# Engineering a nanobody against a Clostridium histidine kinase

Target sequence (possibly a single domain of the kinase): MINEKIEALQTANEYLYSLKSGVLKLVQLMQEEKEQEAILLIPQISDGIDWIIKVINLTKDVQKRDIELDNINEHLETIIEALENEDYILVSDIFNYEIIPILDRIHDKIKVSIEN

Starting nanobody: QWQLVESGGGLVQAGGSLRLSCTASGFTDGDYTMGWYRQTAGNEREWVALINSRGRSFYADSVKGRFTISRDNAKNTVYLQMNSLKPEDTAVYYCTAISFDYVGPGYLQYWGQGTPVTVSS

Folding the sequences together gives this model.
Amino acid sequence: MINEKIEALQTANEYLYSLKSGVLKLVQLMQEEKEQEAILLIPQISDGIDWIIKVINLTKDVQKRDIELDNINEHLETIIEALENEDYILVSDIFNYEIIPILDRIHDKIKVSIEN
Amino acid sequence: QWQLVESGGGLVQAGGSLRLSCTASGFTDGDYTMGWYRQTAGNEREWVALINSRGRSFYADSVKGRFTISRDNAKNTVYLQMNSLKPEDTAVYYCTAISFDYVGPGYLQYWGQGTPVTVSS
């Protein structure tokens, strides 16, 4: 229903603050060489991103501007490969320089869609 | 209150197999990650395998291809099938769970008491 779709976007708007904070915490932990603590956050962040993708796909008919997701799954796949190869610098870099900007753009477009 | 109960540890010969299980109880509904860390004396806990609520699995390089994590959400149980065990797999294995989907302020992390695994040559 349209009301449920707008409510889902409102929930995603609030959730994106927490998701971005978690990604930045992961980057901070990697910079502090606390890799074991950072690793525990990655499956949670992956679940959160998957949920955002689902919300975006299910709400397309109420979005005021198209919200593009094309790269984010490729970045997650690269993160998983990097993690399993113990390339923690690459994991941190993809989160910080690829994932955060994508989440920022998604967040901005969600805010536009729930205004007025 | 969350409780995590591990079982399945013990003594095994190199090349052998063990299956660890961990049952979570006392938690309310929600998405959560479960998995296994391990610890040897004088070292911090290191990750072994993690599985999120949707079934996506993550493995440390040292165990890829030998260990398999799975979960039964109806029983709130996570399993670690450990094959081709090596003496360097000897450790105390800890089940862990995180009770919230969000990684920001307020997430809660739980640990079991640990189950010892000894792999002899």
């Amino acid at each position: 229903m349209i009301n449920e779709k707008i409510e889902a976007l409102q929930t995603a708007n609030e959730y994106l603050y927490s998701l971005k904070s978690g990604v930045l915490k992961l980057v901070q932990l990697m910079q502090e060489e606390k890799e074991q603590e950072a690793i525990l956050l990655i499956p949670q962040i992956s679940d959160g991103i998957d949920w955002i993708i689902k919300v975006i796909n299910l709400t397309k008919d109420v979005q005021k501007r198209d919200i593009e997701l094309d790269n984010i799954n490729e970045h997650l796949e690269t993160i998983i490969e990097a993690l399993e190869n113990e390339d923690y610098i690459l994991v941190s870099d993809i989160f910080n320089y690829e994932i955060i900007p994508i989440l920022d753009r998604i967040h901005d477009k969600i805010k536009v869609s729930i205004e007025n | 209150q969350w409780q995590l109960v591990e079982s399945g540890g013990g003594l095994v010969q190199a090349g052998g197999s063990l299956r660890l299980s961990c049952t979570a109880s006392g938690f309310t509904d929600g998405d959560y990650t479960m998995g296994w860390y391990r610890q040897t004396a004088g070292n911090e806990r290191e990750w072994v395998a993690l599985i999120n609520s949707r079934g996506r699995s993550f493995y440390a390089d040292s165990v890829k291809g030998r260990f398999t994590i799975s979960r039964d959400n109806a029983k709130n149980t996570v399993y670690l099938q450990m094959n081709s065990l090596k003496p360097e797999d000897t450790a105390v294995y800890y089940c862990t769970a995180i009770s919230f989907d969000y990684v920001g302020p307020g997430y809660l992390q739980y640990w079991g008491q640990g189950t010892p695994v000894t792999v002899s040559s």

The site is almost entirely helical. The nanobody's CDR2 loop lies across target Pro43, Asp47, Asp50 and Ile80, its framework meets target Ile39, Leu40 and Leu83, and CDR3 reaches target Tyr15, Ser18 and Leu41. Numbering is sequential along each chain and follows no antibody scheme.

Each variant is made from, and compared with, the best design so far, called the working design. All structures and binding changes are computational predictions, not experimental observations.

## 1. Leu50Tyr

Binder Leu50, in CDR2, rests against target Ile39, Leu40 and Pro43. With tyrosine here, computed binding goes down, and the starting design is kept. No reliable pose emerges; the larger, more polar side chain may fit this hydrophobic patch poorly.

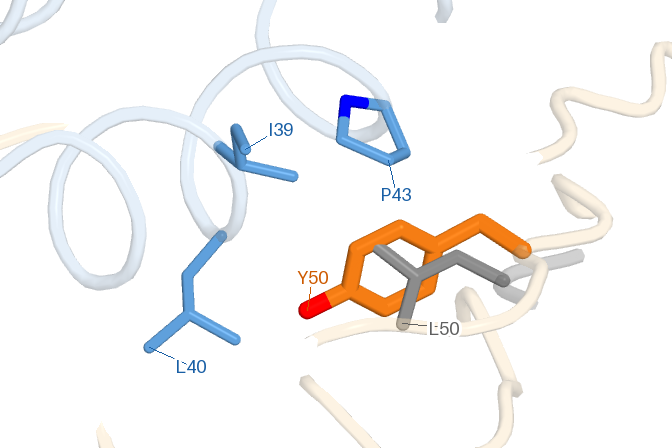
Leu50Tyr, with the old side chain in gray, the new one in orange and target Ile39, Leu40 and Pro43 in blue. Dashes in these pictures mark polar contacts in a single prediction; only those that persist from model to model count as bonds in the text.

## 2. Arg54Phe

In CDR2, Arg54 forms a salt bridge with target Asp47 but also lies near the positive charge of target Lys54. Computed binding goes up with phenylalanine, and this variant becomes the working design.

The ring lies against target Asp47, Asp50, Trp51 and Lys54. Nearby, binder Asn52 and Arg56 gain hydrogen bonds, while the framework loses its bonds to target Gln36. Broader packing and relief of charge repulsion probably outweigh the lost salt bridge.

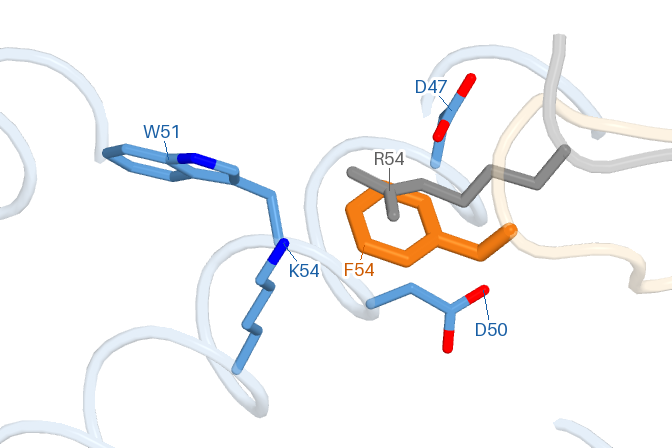
Arg54Phe beside target Asp47, Asp50, Trp51 and Lys54.

## 3. Phe58Ile

The ring of CDR2 Phe58 covers target Pro43, Ser46 and Ile80. When isoleucine replaces it, computed binding goes down, so Phe58 stays. The variant cannot be placed with confidence, but a shorter, branched side chain may fail to span these residues.

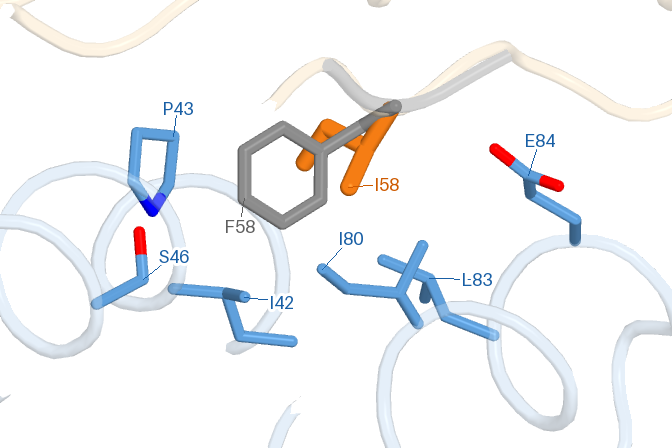
Phe58Ile among target Ile42, Pro43, Ser46 and Ile80.

## 4. Ser53Ala

Ser53 of CDR2 hydrogen-bonds to target Asp47. Alanine leaves computed binding about the same and is not adopted. Ala53 bonds to that aspartate through its backbone, which suggests that the hydroxyl is dispensable.

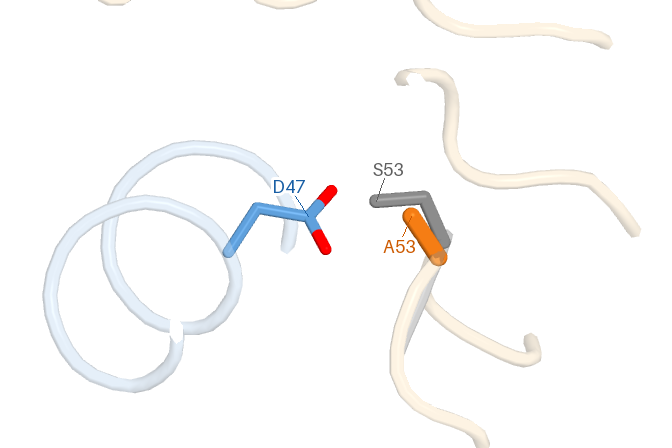
Ser53Ala next to target Asp47.

## 5. Arg56Asn + Ser57Ala

Arg56 in CDR2 makes a salt bridge to target Asp50, hydrogen-bonds to target Asn73 and lies along target Leu76 and Ile80. Its neighbor Ser57 only grazes target Ile80 and Glu84. Computed binding goes down sharply, and both substitutions are dropped. There is no dependable pose. Losing the arginine's contacts is a plausible cause, although this pair cannot separate the two effects.

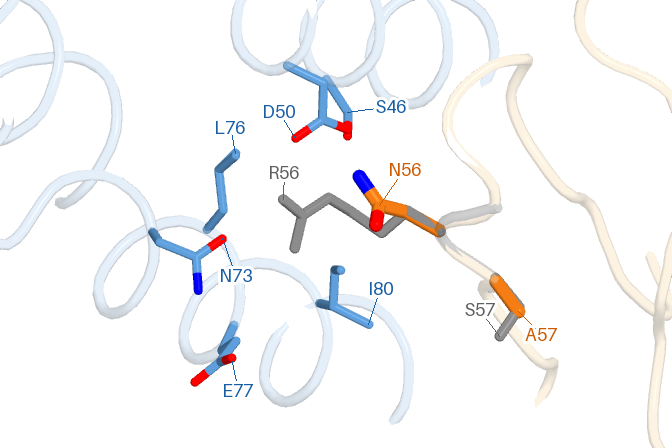
Arg56Asn + Ser57Ala laid onto the earlier design's pose, near target Asp50, Asn73, Leu76 and Ile80.

## 6. Phe54Lys + Tyr107Trp

Binder Phe54 contacts target Asp47, Asp50, Trp51 and Lys54, while Tyr107 in CDR3 contacts target Leu40 and Gln44. With both replaced, computed binding goes far down, and the working design stands. The pose is uncertain. Lysine could restore repulsion with target Lys54, but the bulkier tryptophan may also contribute.

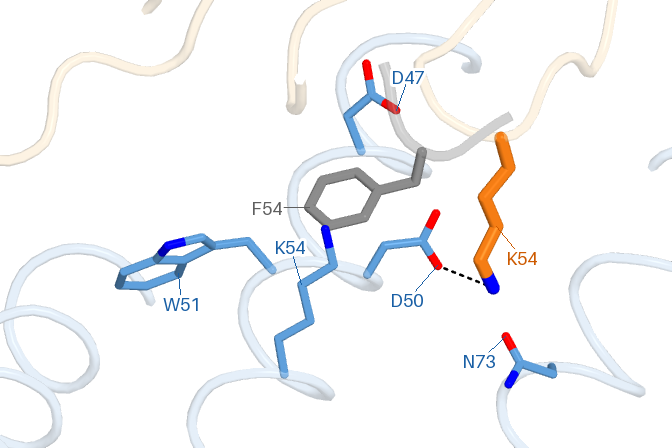
Phe54Lys with target Asp47, Asp50, Trp51 and Lys54.

## 7. Tyr32Thr + Tyr102Trp

Tyr32 in CDR1 brushes target Asp47, and Tyr102 in CDR3 leans on target Tyr15. Computed binding is essentially unchanged, and neither substitution is retained. Thr32 and Trp102 keep those same contacts, which may explain the lack of effect.

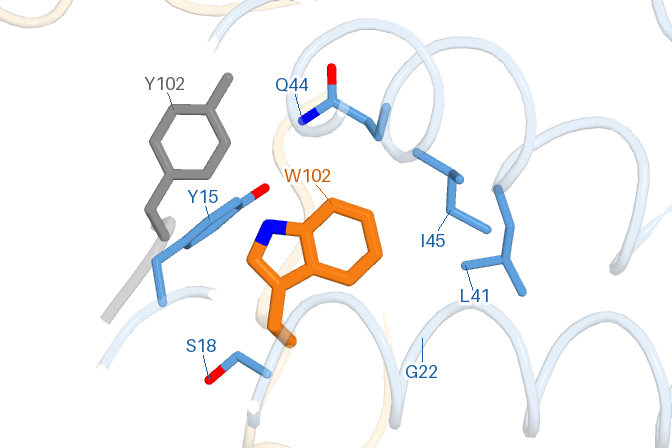
Tyr102Trp near target Tyr15, Ser18 and Leu41, with the old binder laid onto the new pose.

## 8. Arg56Gln

Here binder Arg56 alone is replaced, at its contact with target Asp50, Asn73, Leu76 and Ile80. Computed binding goes down steeply, so arginine remains. No trustworthy pose is found. Glutamine can form hydrogen bonds, but it lacks the charge and reach that this position probably needs.

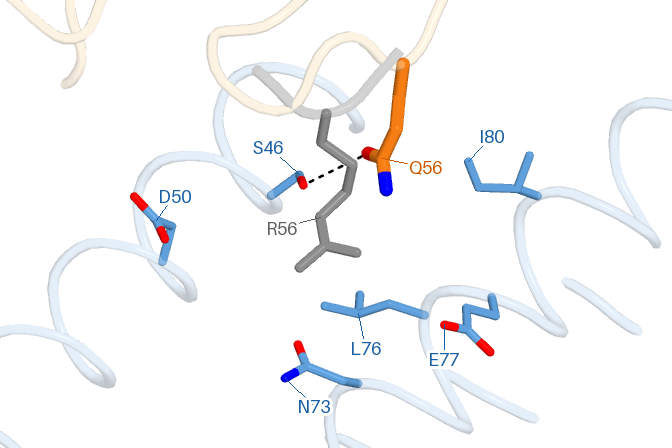
Arg56Gln beside target Asp50, Asn73, Leu76 and Ile80.

## 9. Asn52Tyr

Asn52 in CDR2 hydrogen-bonds to target Ser46 and Asp50 and sits against target Asp47. With tyrosine, computed binding goes down by a wide margin, and the variant is set aside. Its placement is unresolved, but a large ring may find no room so close to the helix.

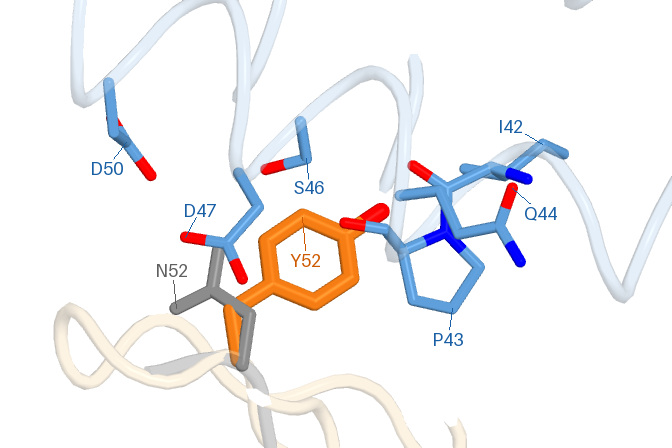
Asn52Tyr laid onto the earlier design's pose, by target Pro43, Ser46, Asp47 and Asp50.

## 10. Arg56Ser

Serine now replaces binder Arg56, the partner of target Asp50, Asn73, Leu76 and Ile80. Computed binding goes down greatly, and the working design is unchanged. Although no clear pose results, serine cannot form a salt bridge and offers little packing surface, so the likely explanation matches that for glutamine.

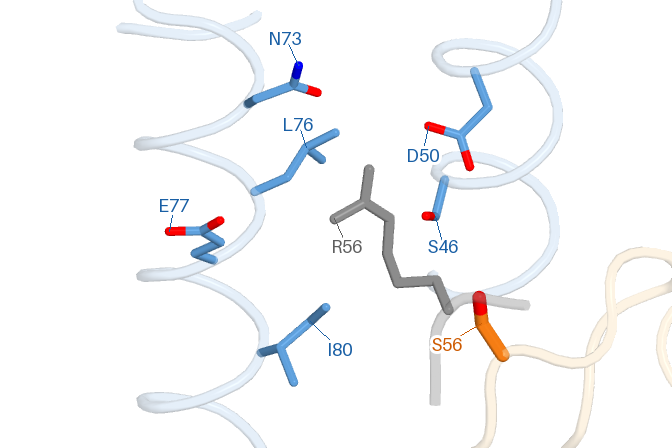
Arg56Ser with target Asp50, Asn73, Leu76 and Ile80.

## 11. Thr33Phe + Ser57Tyr

Thr33 in CDR1 sits on target Pro43, and Ser57 in CDR2 lightly touches target Ile80 and Glu84. On making both aromatic, computed binding goes down sharply, and the pair is discarded. Either ring might crowd the interface, but there is no reliable structure to explain the loss.

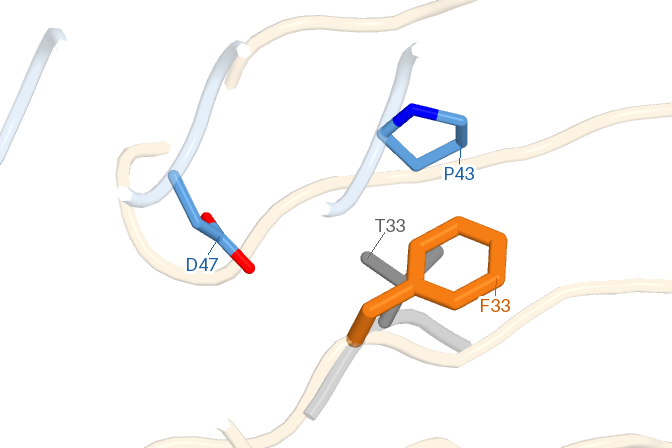
Thr33Phe near target Pro43 and Asp47.

## 12. Asn52Ser

This substitution shortens binder Asn52, which bonds to target Ser46 and Asp50 and touches target Asp47. Computed binding goes up strongly, and Ser52 joins Phe54 in the working design.

Serine nestles against target Pro43 and hydrogen-bonds to target Asp47. Binder Phe54 gains a backbone bond to the same aspartate while losing contact with target Lys54. The smaller residue probably lets the loop settle more favorably around the aspartate.

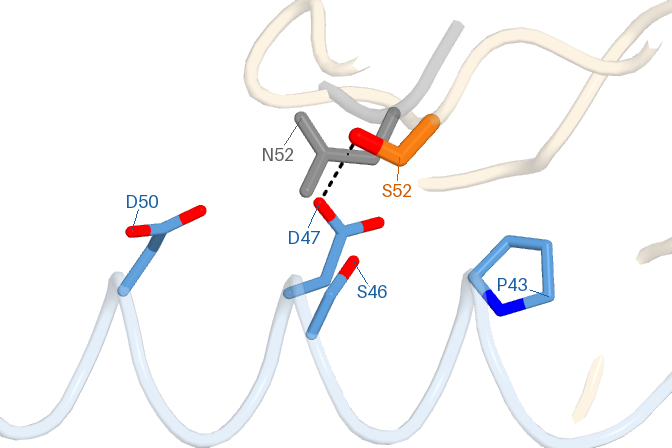
Asn52Ser among target Pro43, Ser46, Asp47 and Asp50.

## 13. Ser53Ile + Tyr102Phe

Binder Ser53 now bonds to target Asp47 through both side chain and backbone, and binder Tyr102 rests on target Tyr15. Computed binding goes up, and both substitutions are carried forward.

Ile53 keeps the backbone bond and adds packing against target Asp47. Phe102 occupies a different spot, among target Ser18, Leu19, Gly22, Leu41, Gln44 and Ile45. The backbones of binder Phe100 and Asp101 gain hydrogen bonds to target Gln44 and Lys25, respectively. Removing the tyrosine hydroxyl plausibly lets the ring enter a largely nonpolar groove, though neither substitution can be credited alone.

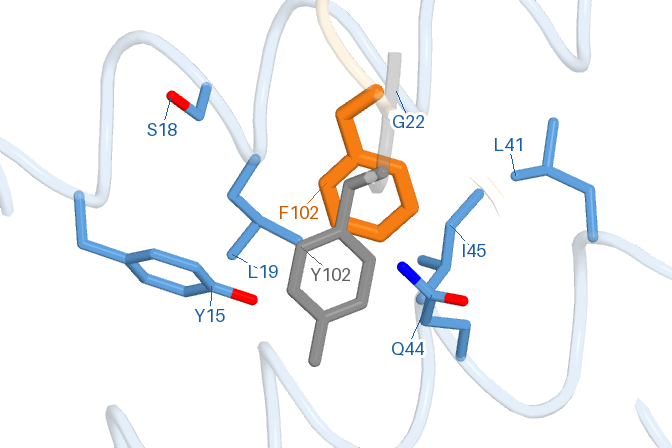
Tyr102Phe near target Tyr15, Leu19, Gly22, Leu41 and Ile45, with the old binder laid onto the new pose.

## 14. Ser52Tyr

Binder Ser52 touches target Pro43 and bonds to target Asp47. When tyrosine takes its place, computed binding goes far down, so serine is kept. No convincing pose is obtained. Together with variants 9 and 12, the result suggests a tight space that suits a small side chain.

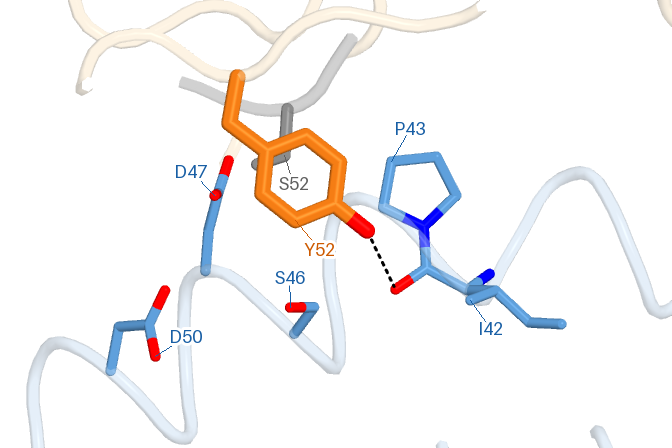
Ser52Tyr beside target Pro43, Ser46, Asp47 and Asp50.

## 15. Asp101Gly + Phe102His

In CDR3, the Asp101 backbone bonds to target Lys25, and Phe102 fills the groove lined by target Leu19, Leu41 and Ile45. Computed binding goes down steeply, and neither substitution is kept.

Gly101 makes no lasting contact, and His102 only skims target Gln44. Binder Phe100 also leaves target Leu40 and Leu41, although hydrogen bonds form elsewhere. Histidine may be too polar for the groove, and glycine may loosen the loop.

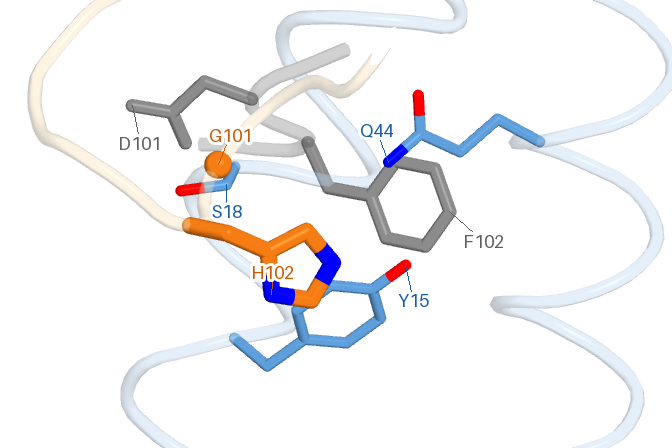
Asp101Gly + Phe102His near target Tyr15, Ser18 and Gln44, with the old binder laid onto the new pose.

## 16. Phe102Lys

Binder Phe102, seated among target Leu19, Gly22, Leu41 and Ile45, is now changed on its own. With lysine, computed binding goes down sharply, and phenylalanine stays.

Lys102 scarcely reaches target Ser18. Contacts shift elsewhere too: the framework regains bonds to target Gln36, while binder Phe54 parts from target Trp51. The cost of burying a charge probably keeps lysine out of the groove.

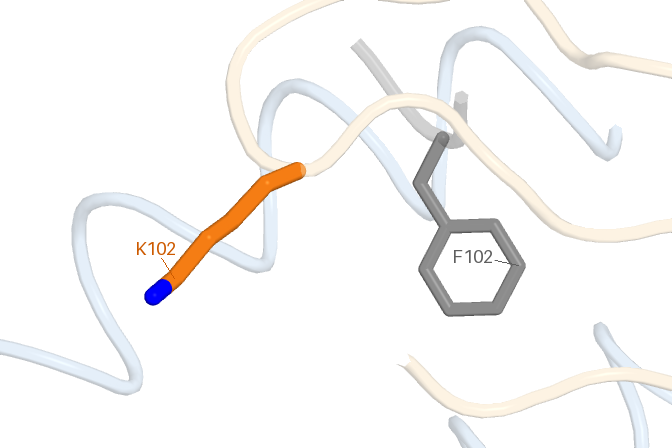
Phe102Lys, with the old binder laid onto the new pose and no target residue near enough to draw.

## 17. Leu50Phe + Gly104Glu

Leu50 in CDR2 contacts target Ile39 and Pro43, and the backbone of Gly104 in CDR3 bonds to target Lys25. Computed binding goes down greatly, and the pair is not adopted.

Phe50 retains only target Pro43, from which binder Ser52 and Phe58 withdraw. Glu104 loses the backbone bond and just grazes target Leu41 and Gln44. The ring may displace its neighbors, or CDR3 may need glycine's backbone freedom; the effects are not separated.

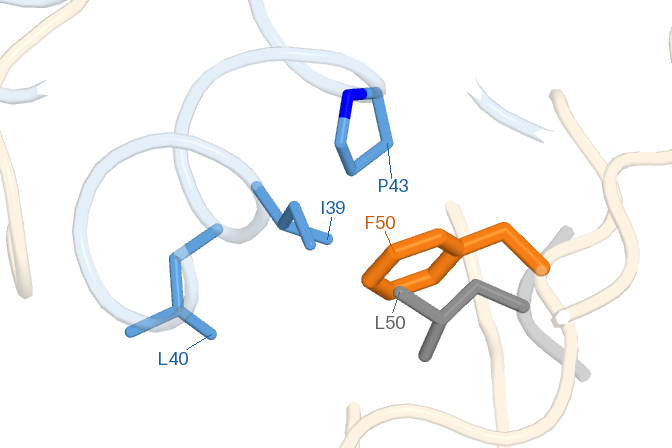
Leu50Phe beside target Ile39, Leu40 and Pro43.

## The resulting design

The best design overall is variant 13, which carries Asn52Ser + Ser53Ile + Arg54Phe + Tyr102Phe. Its computed binding is far above that of the start, and its interface is predicted with confidence.

Final sequence: QWQLVESGGGLVQAGGSLRLSCTASGFTDGDYTMGWYRQTAGNEREWVALISIFGRSFYADSVKGRFTISRDNAKNTVYLQMNSLKPEDTAVYYCTAISFDFVGPGYLQYWGQGTPVTVSS

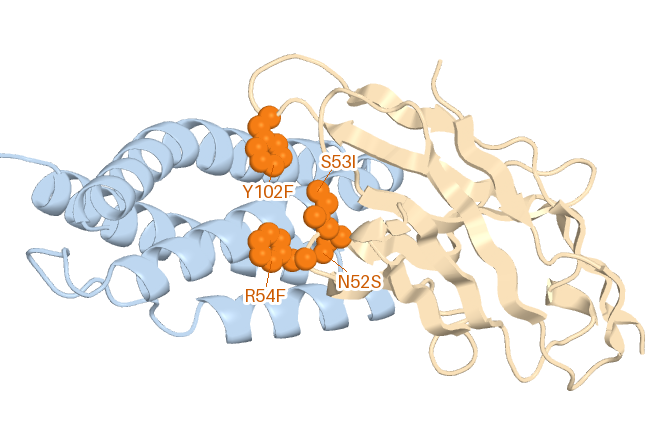
The final complex, with the target in pale blue, the binder in pale orange and the substituted side chains as orange spheres.

## What this target wants from a binder

The predictions favor a CDR2 fitted around target Asp47 and Asp50. This means a small hydrogen-bonding residue at binder position 52, an aromatic ring at 54 to reach target Trp51, and arginine at 56 to pair with target Asp50. Position 53 is more tolerant, probably because its backbone supplies the hydrogen bond. Binder Leu50 and Phe58 cover the hydrophobic surface around target Pro43.

In CDR3, the predictions favor phenylalanine at 102, in the groove between target Leu19 and Ile45, with backbone bonds from binder Asp101 and Gly104 to target Lys25.

They disfavor tyrosine at binder positions 50 and 52, shorter neutral residues at 56, isoleucine in place of the ring at 58, and positive charge at 54 or 102.